Engineer: Which surface of the target does the binder cover?

Analyst: The target is Ribosomal protein L7Ae-like RNA K-turn-binding protein from Negativicoccus succinicivorans. The binder, an antibody Fv, lies across an exposed strand and the helices and loops beside it, where hydrophobic side chains mingle with charged ones. Every structure and outcome here is computed, and none is measured.

Engineer: The target sequence is: MNLERALSLLGIAQRSGNVISGSDTLIKTLRNGDGELLIIAADCARNNREKLVHLAEREQIDYCFAATATELGDAIGKARRVAVLIMDRGLARAVRERLDE

The starting Fv is: VH: DVQLQESGPSLVKPSQTLSLTCSVTGDSITSSGWSWIRKFPGNRLEYMGYVNRKDLAYYNPSLKSRISITRDTSKNQYYLDLNSVTTEDTATYYCANPLLDYWGQGTLVTVSA VL: DIVLTQSPATLSVTPGNSVSLSCRASQSVILVLHWYQQKSHESPRLLIKYANELVSGIPSRFRGRGRGTRFRLSINSVETEDFGMYFCQQKLYRRTTFGGGTKLEIK

Folding the sequences together gives this model.
Amino acid sequence: MNLERALSLLGIAQRSGNVISGSDTLIKTLRNGDGELLIIAADCARNNREKLVHLAEREQIDYCFAATATELGDAIGKARRVAVLIMDRGLARAVRERLDE
Amino acid sequence: DVQLQESGPSLVKPSQTLSLTCSVTGDSITSSGWSWIRKFPGNRLEYMGYVNRKDLAYYNPSLKSRISITRDTSKNQYYLDLNSVTTEDTATYYCANPLLDYWGQGTLVTVSA
Amino acid sequence: DIVLTQSPATLSVTPGNSVSLSCRASQSVILVLHWYQQKSHESPRLLIKYANELVSGIPSRFRGRGRGTRFRLSINSVETEDFGMYFCQQKLYRRTTFGGGTKLEIK
């Protein structure tokens, strides 16, 4: 797993407008069945974790646990983020490849 | 209630392909992904991989060139194919949900000449 | 890969006594560490998820703790049905690995 490279790619995805990370917007986007990869912080609290996993499974959106909430926020130039959603298939694939290393 | 049942041959010869089926009842596999895990003699567990409901697969790197996990939604079944087996692939094989909180009963596969 | 090292390999205990099983990760898994019990001829049974969350239906004598690289499973007042294998498992991202297991046996 090459988390540093994956987080760098997440930053690129954010700067190109391909990341959703605000709680209300993220939830609405997931409920619409949109998104290519949901990354949930590995220190996400139980209530948020259960809600996000339920939505991702119901809407058939690929998801994984990676990084802390602080690391996810830092990667996209924001405060702590319990989850981020990559909207572009190619960028999601590139991030998956770094996490699989 | 979701139930998982592994089936397939109990004996496979070296160099052949091991092929197993996981039959799922009580839920449709179009709504979930599924995993394969094996337990070697000596009680070591190895996660083999999964396929999700969009047919995106993850395979353990140690098996990557030999493994294929697929599904048939019309039969509500998941399949494991492991190519070029050796005696070291002798294990009990389990299917399970992605969260690994529902496991099948397991099927022992022996690889022997 | 993230290697999970369980210790001890075997733990002998008289029923009624308490035990603690160790799982050490080669790198941080933060909280994504789960514990399973497997008795002879049975499938693994999830006991603890996310380091410390007791699964519904599991007796409260089972407790998990830890974060990062060091985790423990405690069993207070071991009962005869608790003997068997115990495995830790991590699922940080898609690289799921299991520990080598601890055999809990009657002394």

Analyst: Numbering runs sequentially along each chain. Binder residues are marked heavy or light, and unmarked ones are the target's.

Engineer: The first trial is heavy P98→R, in CDR-H3, where the proline makes no lasting target contact. What happens?

Analyst: Predicted binding is improved, and this becomes the parent. The arginine lies against Y63 and hydrogen-bonds to its backbone, probably reaching a strand that proline cannot. Heavy L99 also meets V53, and light K49 pairs with E50.

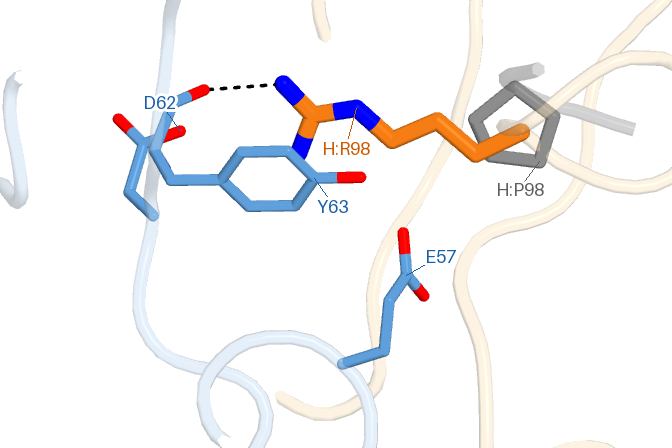
Heavy P98→R near E57, D62 and Y63, with the old side chain gray, the new one orange and target residues blue. Here and below, any dashes link polar atoms that lie close in one sampled model; the text counts only contacts that most of the models share.

Engineer: What about heavy R98→M, replacing that arginine on Y63?

Analyst: It comes out behind in the prediction, so arginine stays. Methionine finds no steady contact, and the V53 and E50 interactions go too. Length without a hydrogen-bonding tip seems insufficient.

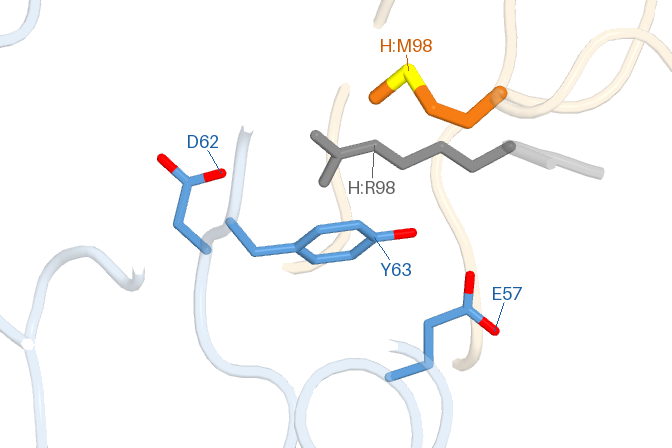
Heavy R98→M beside E57, D62 and Y63.

Engineer: Light L31, in CDR-L1, rests on D43. How does light L31→Y fare?

Analyst: Predicted binding is reduced, and the parent stands. Tyrosine touches A42, D43 and C44 and bonds to the C44 backbone, but contacts with V53, A67 and E50 disappear. The ring may buy its local gains by shifting the binder.

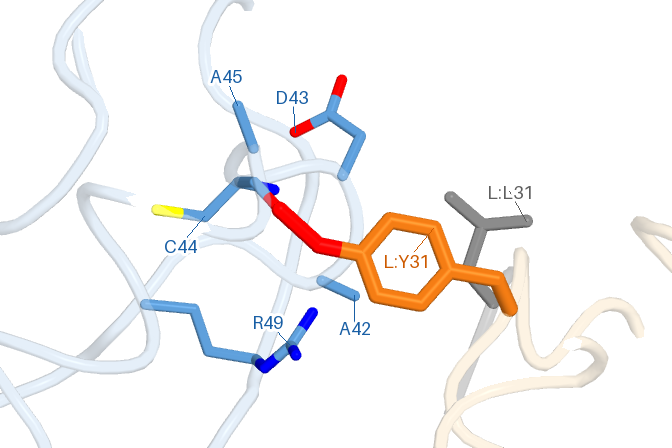
Light L31→Y with A42, D43, C44, A45 and R49.

Engineer: In CDR-L3, light R94 forms a salt bridge with D100 and sits near R96. And light R94→M?

Analyst: This comes out ahead in the prediction and is carried forward. Methionine nestles among C64, R96, L99 and D100, while heavy Y58 gains a hydrogen bond to D100. Nonpolar packing and relief from repulsion by R96 likely outweigh the lost bridge.

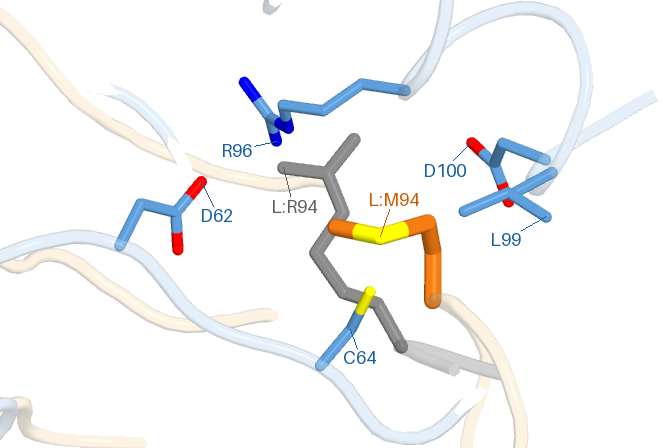
Light R94→M among D62, C64, R96, L99 and D100.

Engineer: Nearby, light L92 leans on F65. What does light L92→S do?

Analyst: Predicted binding is sharply reduced, so leucine remains. The variant cannot be placed on the target with confidence, which leaves its contacts unknown. A small polar side chain may cover F65 poorly or fail to support the loop.

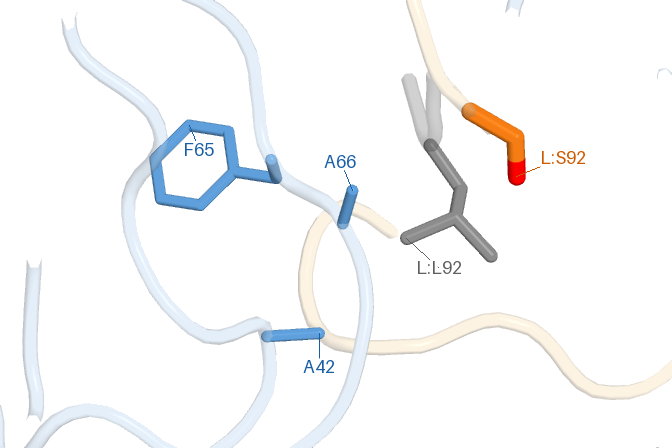
Light L92→S, laid onto the parent's pose, near A42, F65 and A66.

Engineer: Heavy S31, in CDR-H1, only grazes E57, R58 and Q60. How about heavy S31→T?

Analyst: The change falls behind in the prediction and is dropped. Threonine still brushes E57 and Q60, but framework residue heavy R71 loses its hydrogen bond to Q60. Extra bulk might disturb the loop.

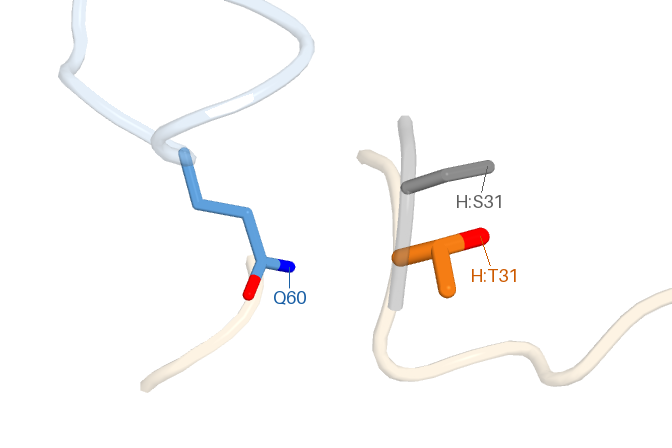
Heavy S31→T near Q60.

Engineer: Heavy Y50, in CDR-H2, hydrogen-bonds to D62. What comes of heavy Y50→R?

Analyst: Predicted binding is essentially unchanged, and tyrosine stays. Arginine hardly reaches D62, so the opposite charges form no salt bridge. Heavy R98 gains contact with E57 while light R95 loses its bond to the D100 backbone, perhaps an even trade.

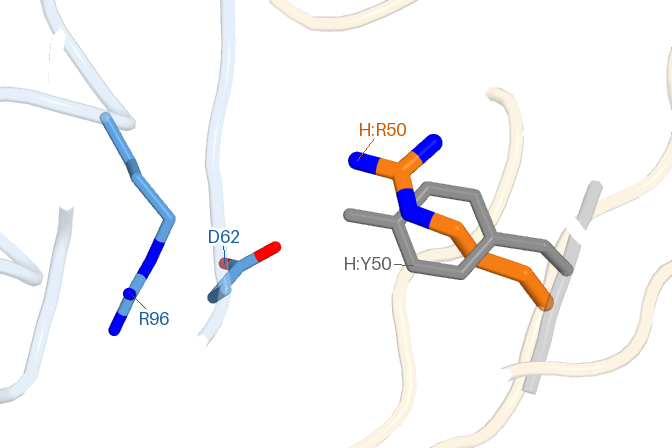
Heavy Y50→R with D62 and R96.

Engineer: Back in CDR-H3, heavy L99 sits against V53. And heavy L99→F?

Analyst: It lands far behind the parent in the prediction. The ring settles on Y63 instead, and heavy T30, heavy S32 and heavy G33 lose their hydrogen bonds to Q60 and E57. The larger side chain probably pries CDR-H1 away.

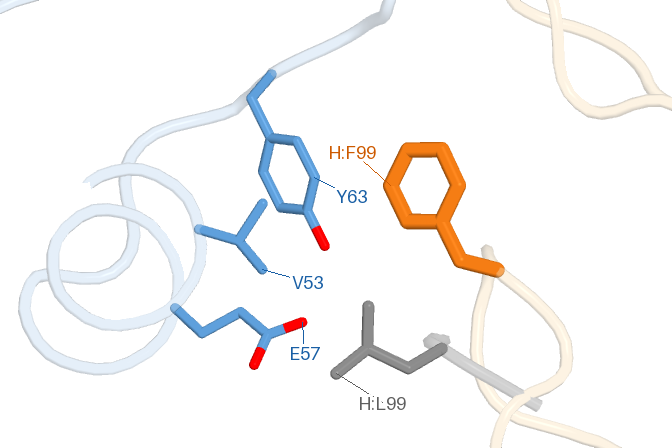
Heavy L99→F among V53, E57 and Y63.

Engineer: Heavy T30 has that backbone hydrogen bond to Q60. What follows from heavy T30→H?

Analyst: The prediction is about level, so the parent is kept. Histidine holds no steady contact, and surrounding bonds to E57, Q60 and D62 shift or vanish. The contacts don't explain why this costs so little.

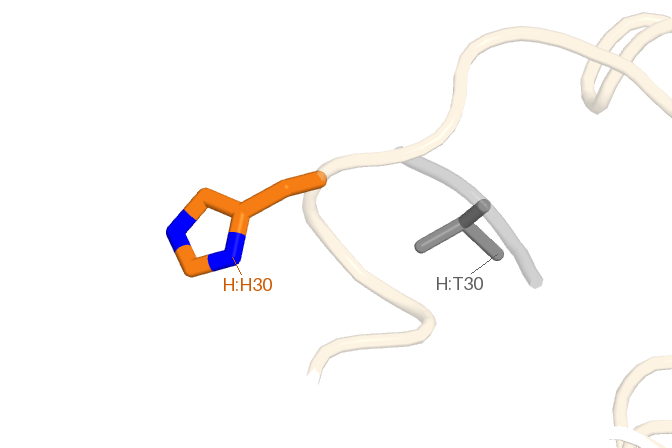
Heavy T30→H, with the old binder laid onto the new pose and no target residue close enough to draw.

Engineer: What if heavy S31→K replaces the serine skimming E57, R58 and Q60?

Analyst: Predicted binding is reduced, and serine stays. Lysine merely brushes E57 and R58, while the bonds from heavy S32 to E57 and heavy R71 to Q60 go. Together with the threonine result, this suggests the position prefers something small.

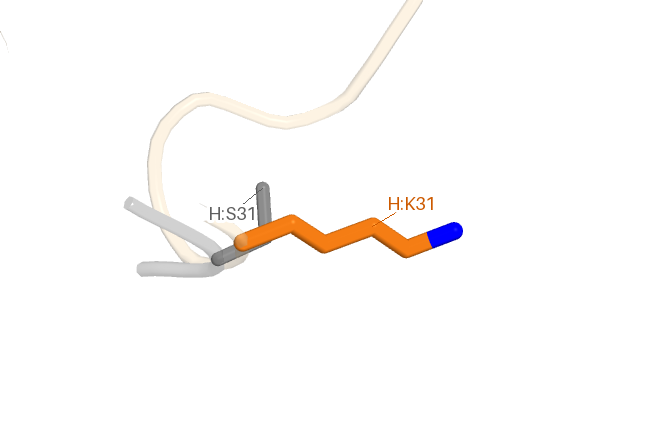
Heavy S31→K, with no target residue close enough to draw.

Engineer: Light Y93 touches M1, A66 and L99, and its backbone bonds to that of F65. What does light Y93→G give?

Analyst: Improved predicted binding, and a new parent. Glycine keeps the backbone bond, light L92 now reaches M1, and heavy L56 meets D62. The main chain appears to be what matters, and removing the ring may let its neighbors settle.

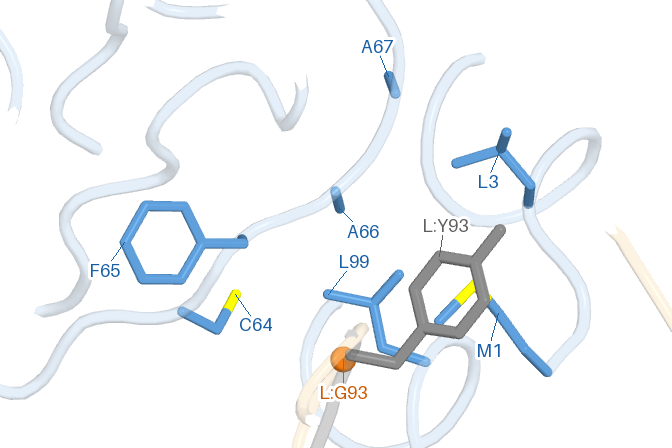
Light Y93→G with M1, L3, C64, F65, A66, A67 and L99.

Engineer: Light Y50, in CDR-L2, lies against R49 and F65. How does light Y50→L do?

Analyst: Predicted binding is greatly reduced, so tyrosine is retained. Leucine keeps R49 but misses F65, and light I30 comes off D43. A broad aromatic ring seems needed to span the arginine and the phenylalanine.

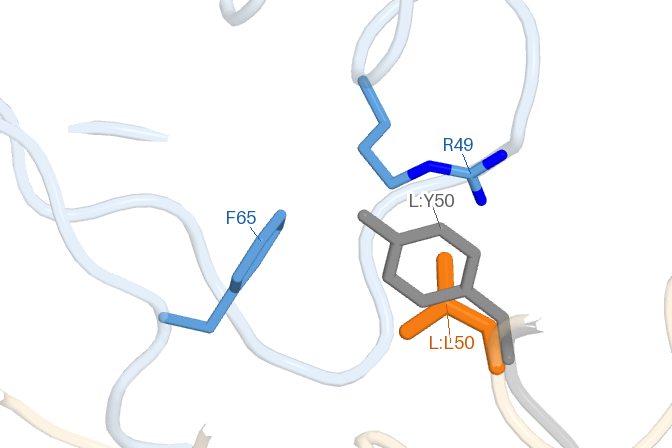
Light Y50→L beside R49 and F65.

Engineer: Heavy L56, in CDR-H2, rests on D62. And heavy L56→Y?

Analyst: Predicted binding barely moves, and leucine stays. Tyrosine leaves D62 to hydrogen-bond with E36 and R89 and lie against R96. Such polar bonds may only repay the cost of displacing water.

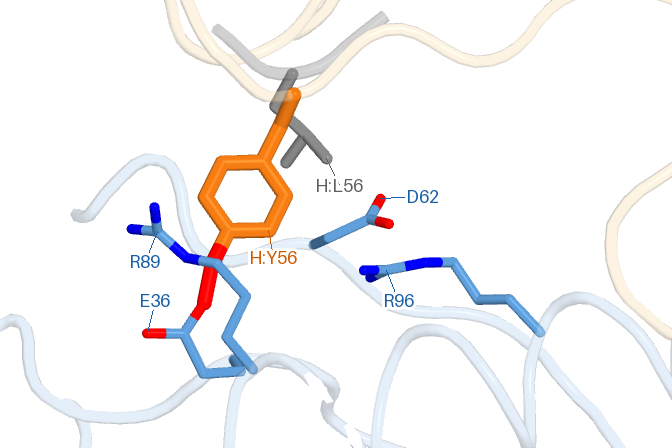
Heavy L56→Y with E36, D62, R89 and R96.

Engineer: In this parent, heavy S32 bonds to Q60 through its backbone. What about heavy S32→G?

Analyst: Predicted binding is effectively unchanged, and the parent carries on. Glycine makes the same backbone bond, which presumably explains why the side chain is dispensable.

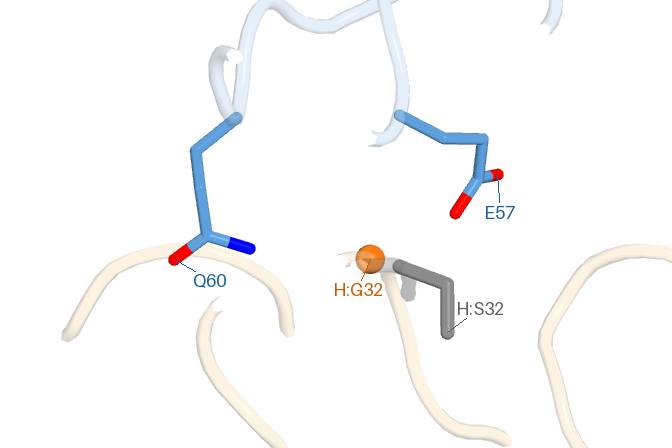
Heavy S32→G near E57 and Q60.

Engineer: Light K91, in CDR-L3, scarcely contacts F65. What happens with light K91→E?

Analyst: The variant comes out ahead in the prediction and takes over as parent. Glutamate presses against F65, heavy Y50 packs against D62, and heavy R53 forms a salt bridge with E36, though close to the like-charged R89. The glutamate has no charged partner on the target, so the benefit may come from reseating the loops.

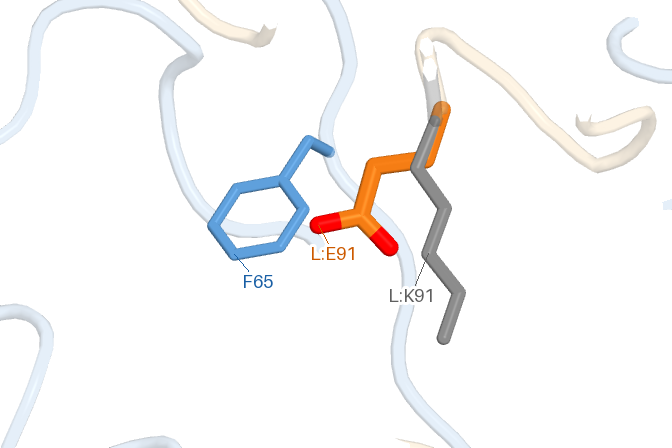
Light K91→E beside F65.

Engineer: Light I30, in CDR-L1, covers A42, D43 and A67. How does light I30→G turn out?

Analyst: Behind in the prediction, so isoleucine remains. Glycine only skims A42. Light L31 gains a backbone bond to A42 and light L92 touches F65, but these apparently cannot replace the lost nonpolar cover.

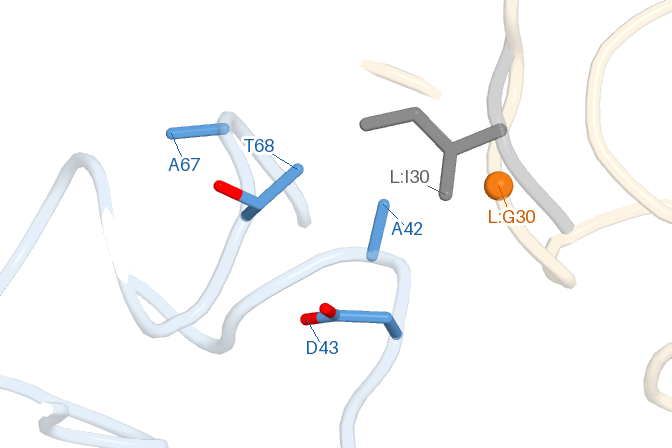
Light I30→G with A42, D43, A67 and T68.

Engineer: Light E53, in CDR-L2, forms salt bridges with R46 and R49 but sits near E50. And light E53→Q?

Analyst: Predicted binding stays about the same, and glutamate is kept. Glutamine still lies against R46 and hydrogen-bonds to R49 and E50. Losing attraction and repulsion together probably cancels out.

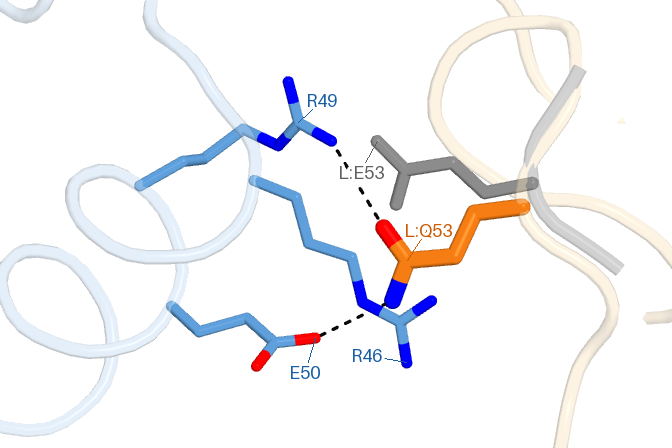
Light E53→Q among R46, R49 and E50.

Engineer: Light R95, in CDR-L3, has a salt bridge with D100 and bonds to its backbone. What does light R95→D do?

Analyst: It falls far behind in the prediction and is discarded. Aspartate makes no lasting contact, heavy R53 swings from E36 to E57, and heavy Y50 loses its packing against D62. Putting a negative charge near D100 likely turns attraction into repulsion.

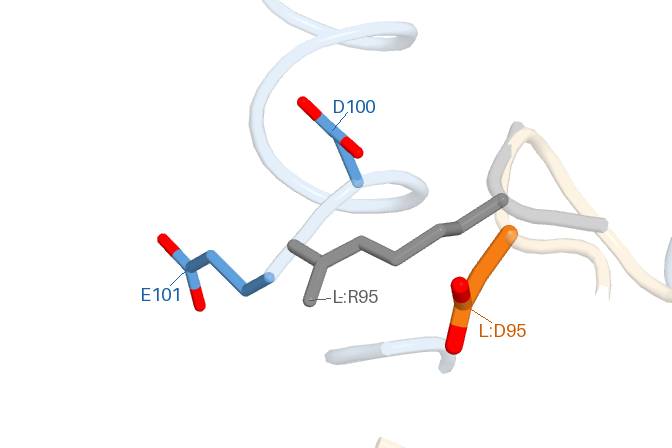
Light R95→D near D100 and E101.

Engineer: Which design is best overall?

Analyst: The one carrying heavy P98→R, light R94→M, light Y93→G and light K91→E. Its predicted binding is much improved over the start, and its modelled interface is confident.

Its sequence is: VH: DVQLQESGPSLVKPSQTLSLTCSVTGDSITSSGWSWIRKFPGNRLEYMGYVNRKDLAYYNPSLKSRISITRDTSKNQYYLDLNSVTTEDTATYYCANRLLDYWGQGTLVTVSA VL: DIVLTQSPATLSVTPGNSVSLSCRASQSVILVLHWYQQKSHESPRLLIKYANELVSGIPSRFRGRGRGTRFRLSINSVETEDFGMYFCQQELGMRTTFGGGTKLEIK

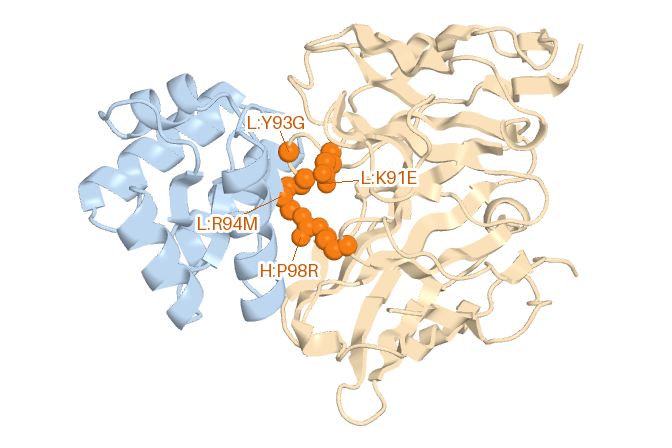
The final complex, with the target pale blue, the binder pale orange and side chains that differ from the start as orange spheres.

Engineer: So what does this target want from a binder?

Analyst: The predictions favor a grip on the strand from Y63 to F65. That means arginine at heavy 98 and glycine at light 93 bonding to its backbone, with an aromatic at light 50 and glutamate at light 91 against F65. They favor nonpolar side chains at light 30 over A42 and A67, at light 92, and at light 94 between C64 and L99, plus a positive charge at light 95 facing D100.

Heavy 30, 32, 50 and 56 and light 53 tolerate the changes tried, so extra polar contacts there promise little. The predictions argue against added bulk at heavy 31, heavy 99 and light 31, against trimming light 30, 50 or 92, and against an acid at light 95.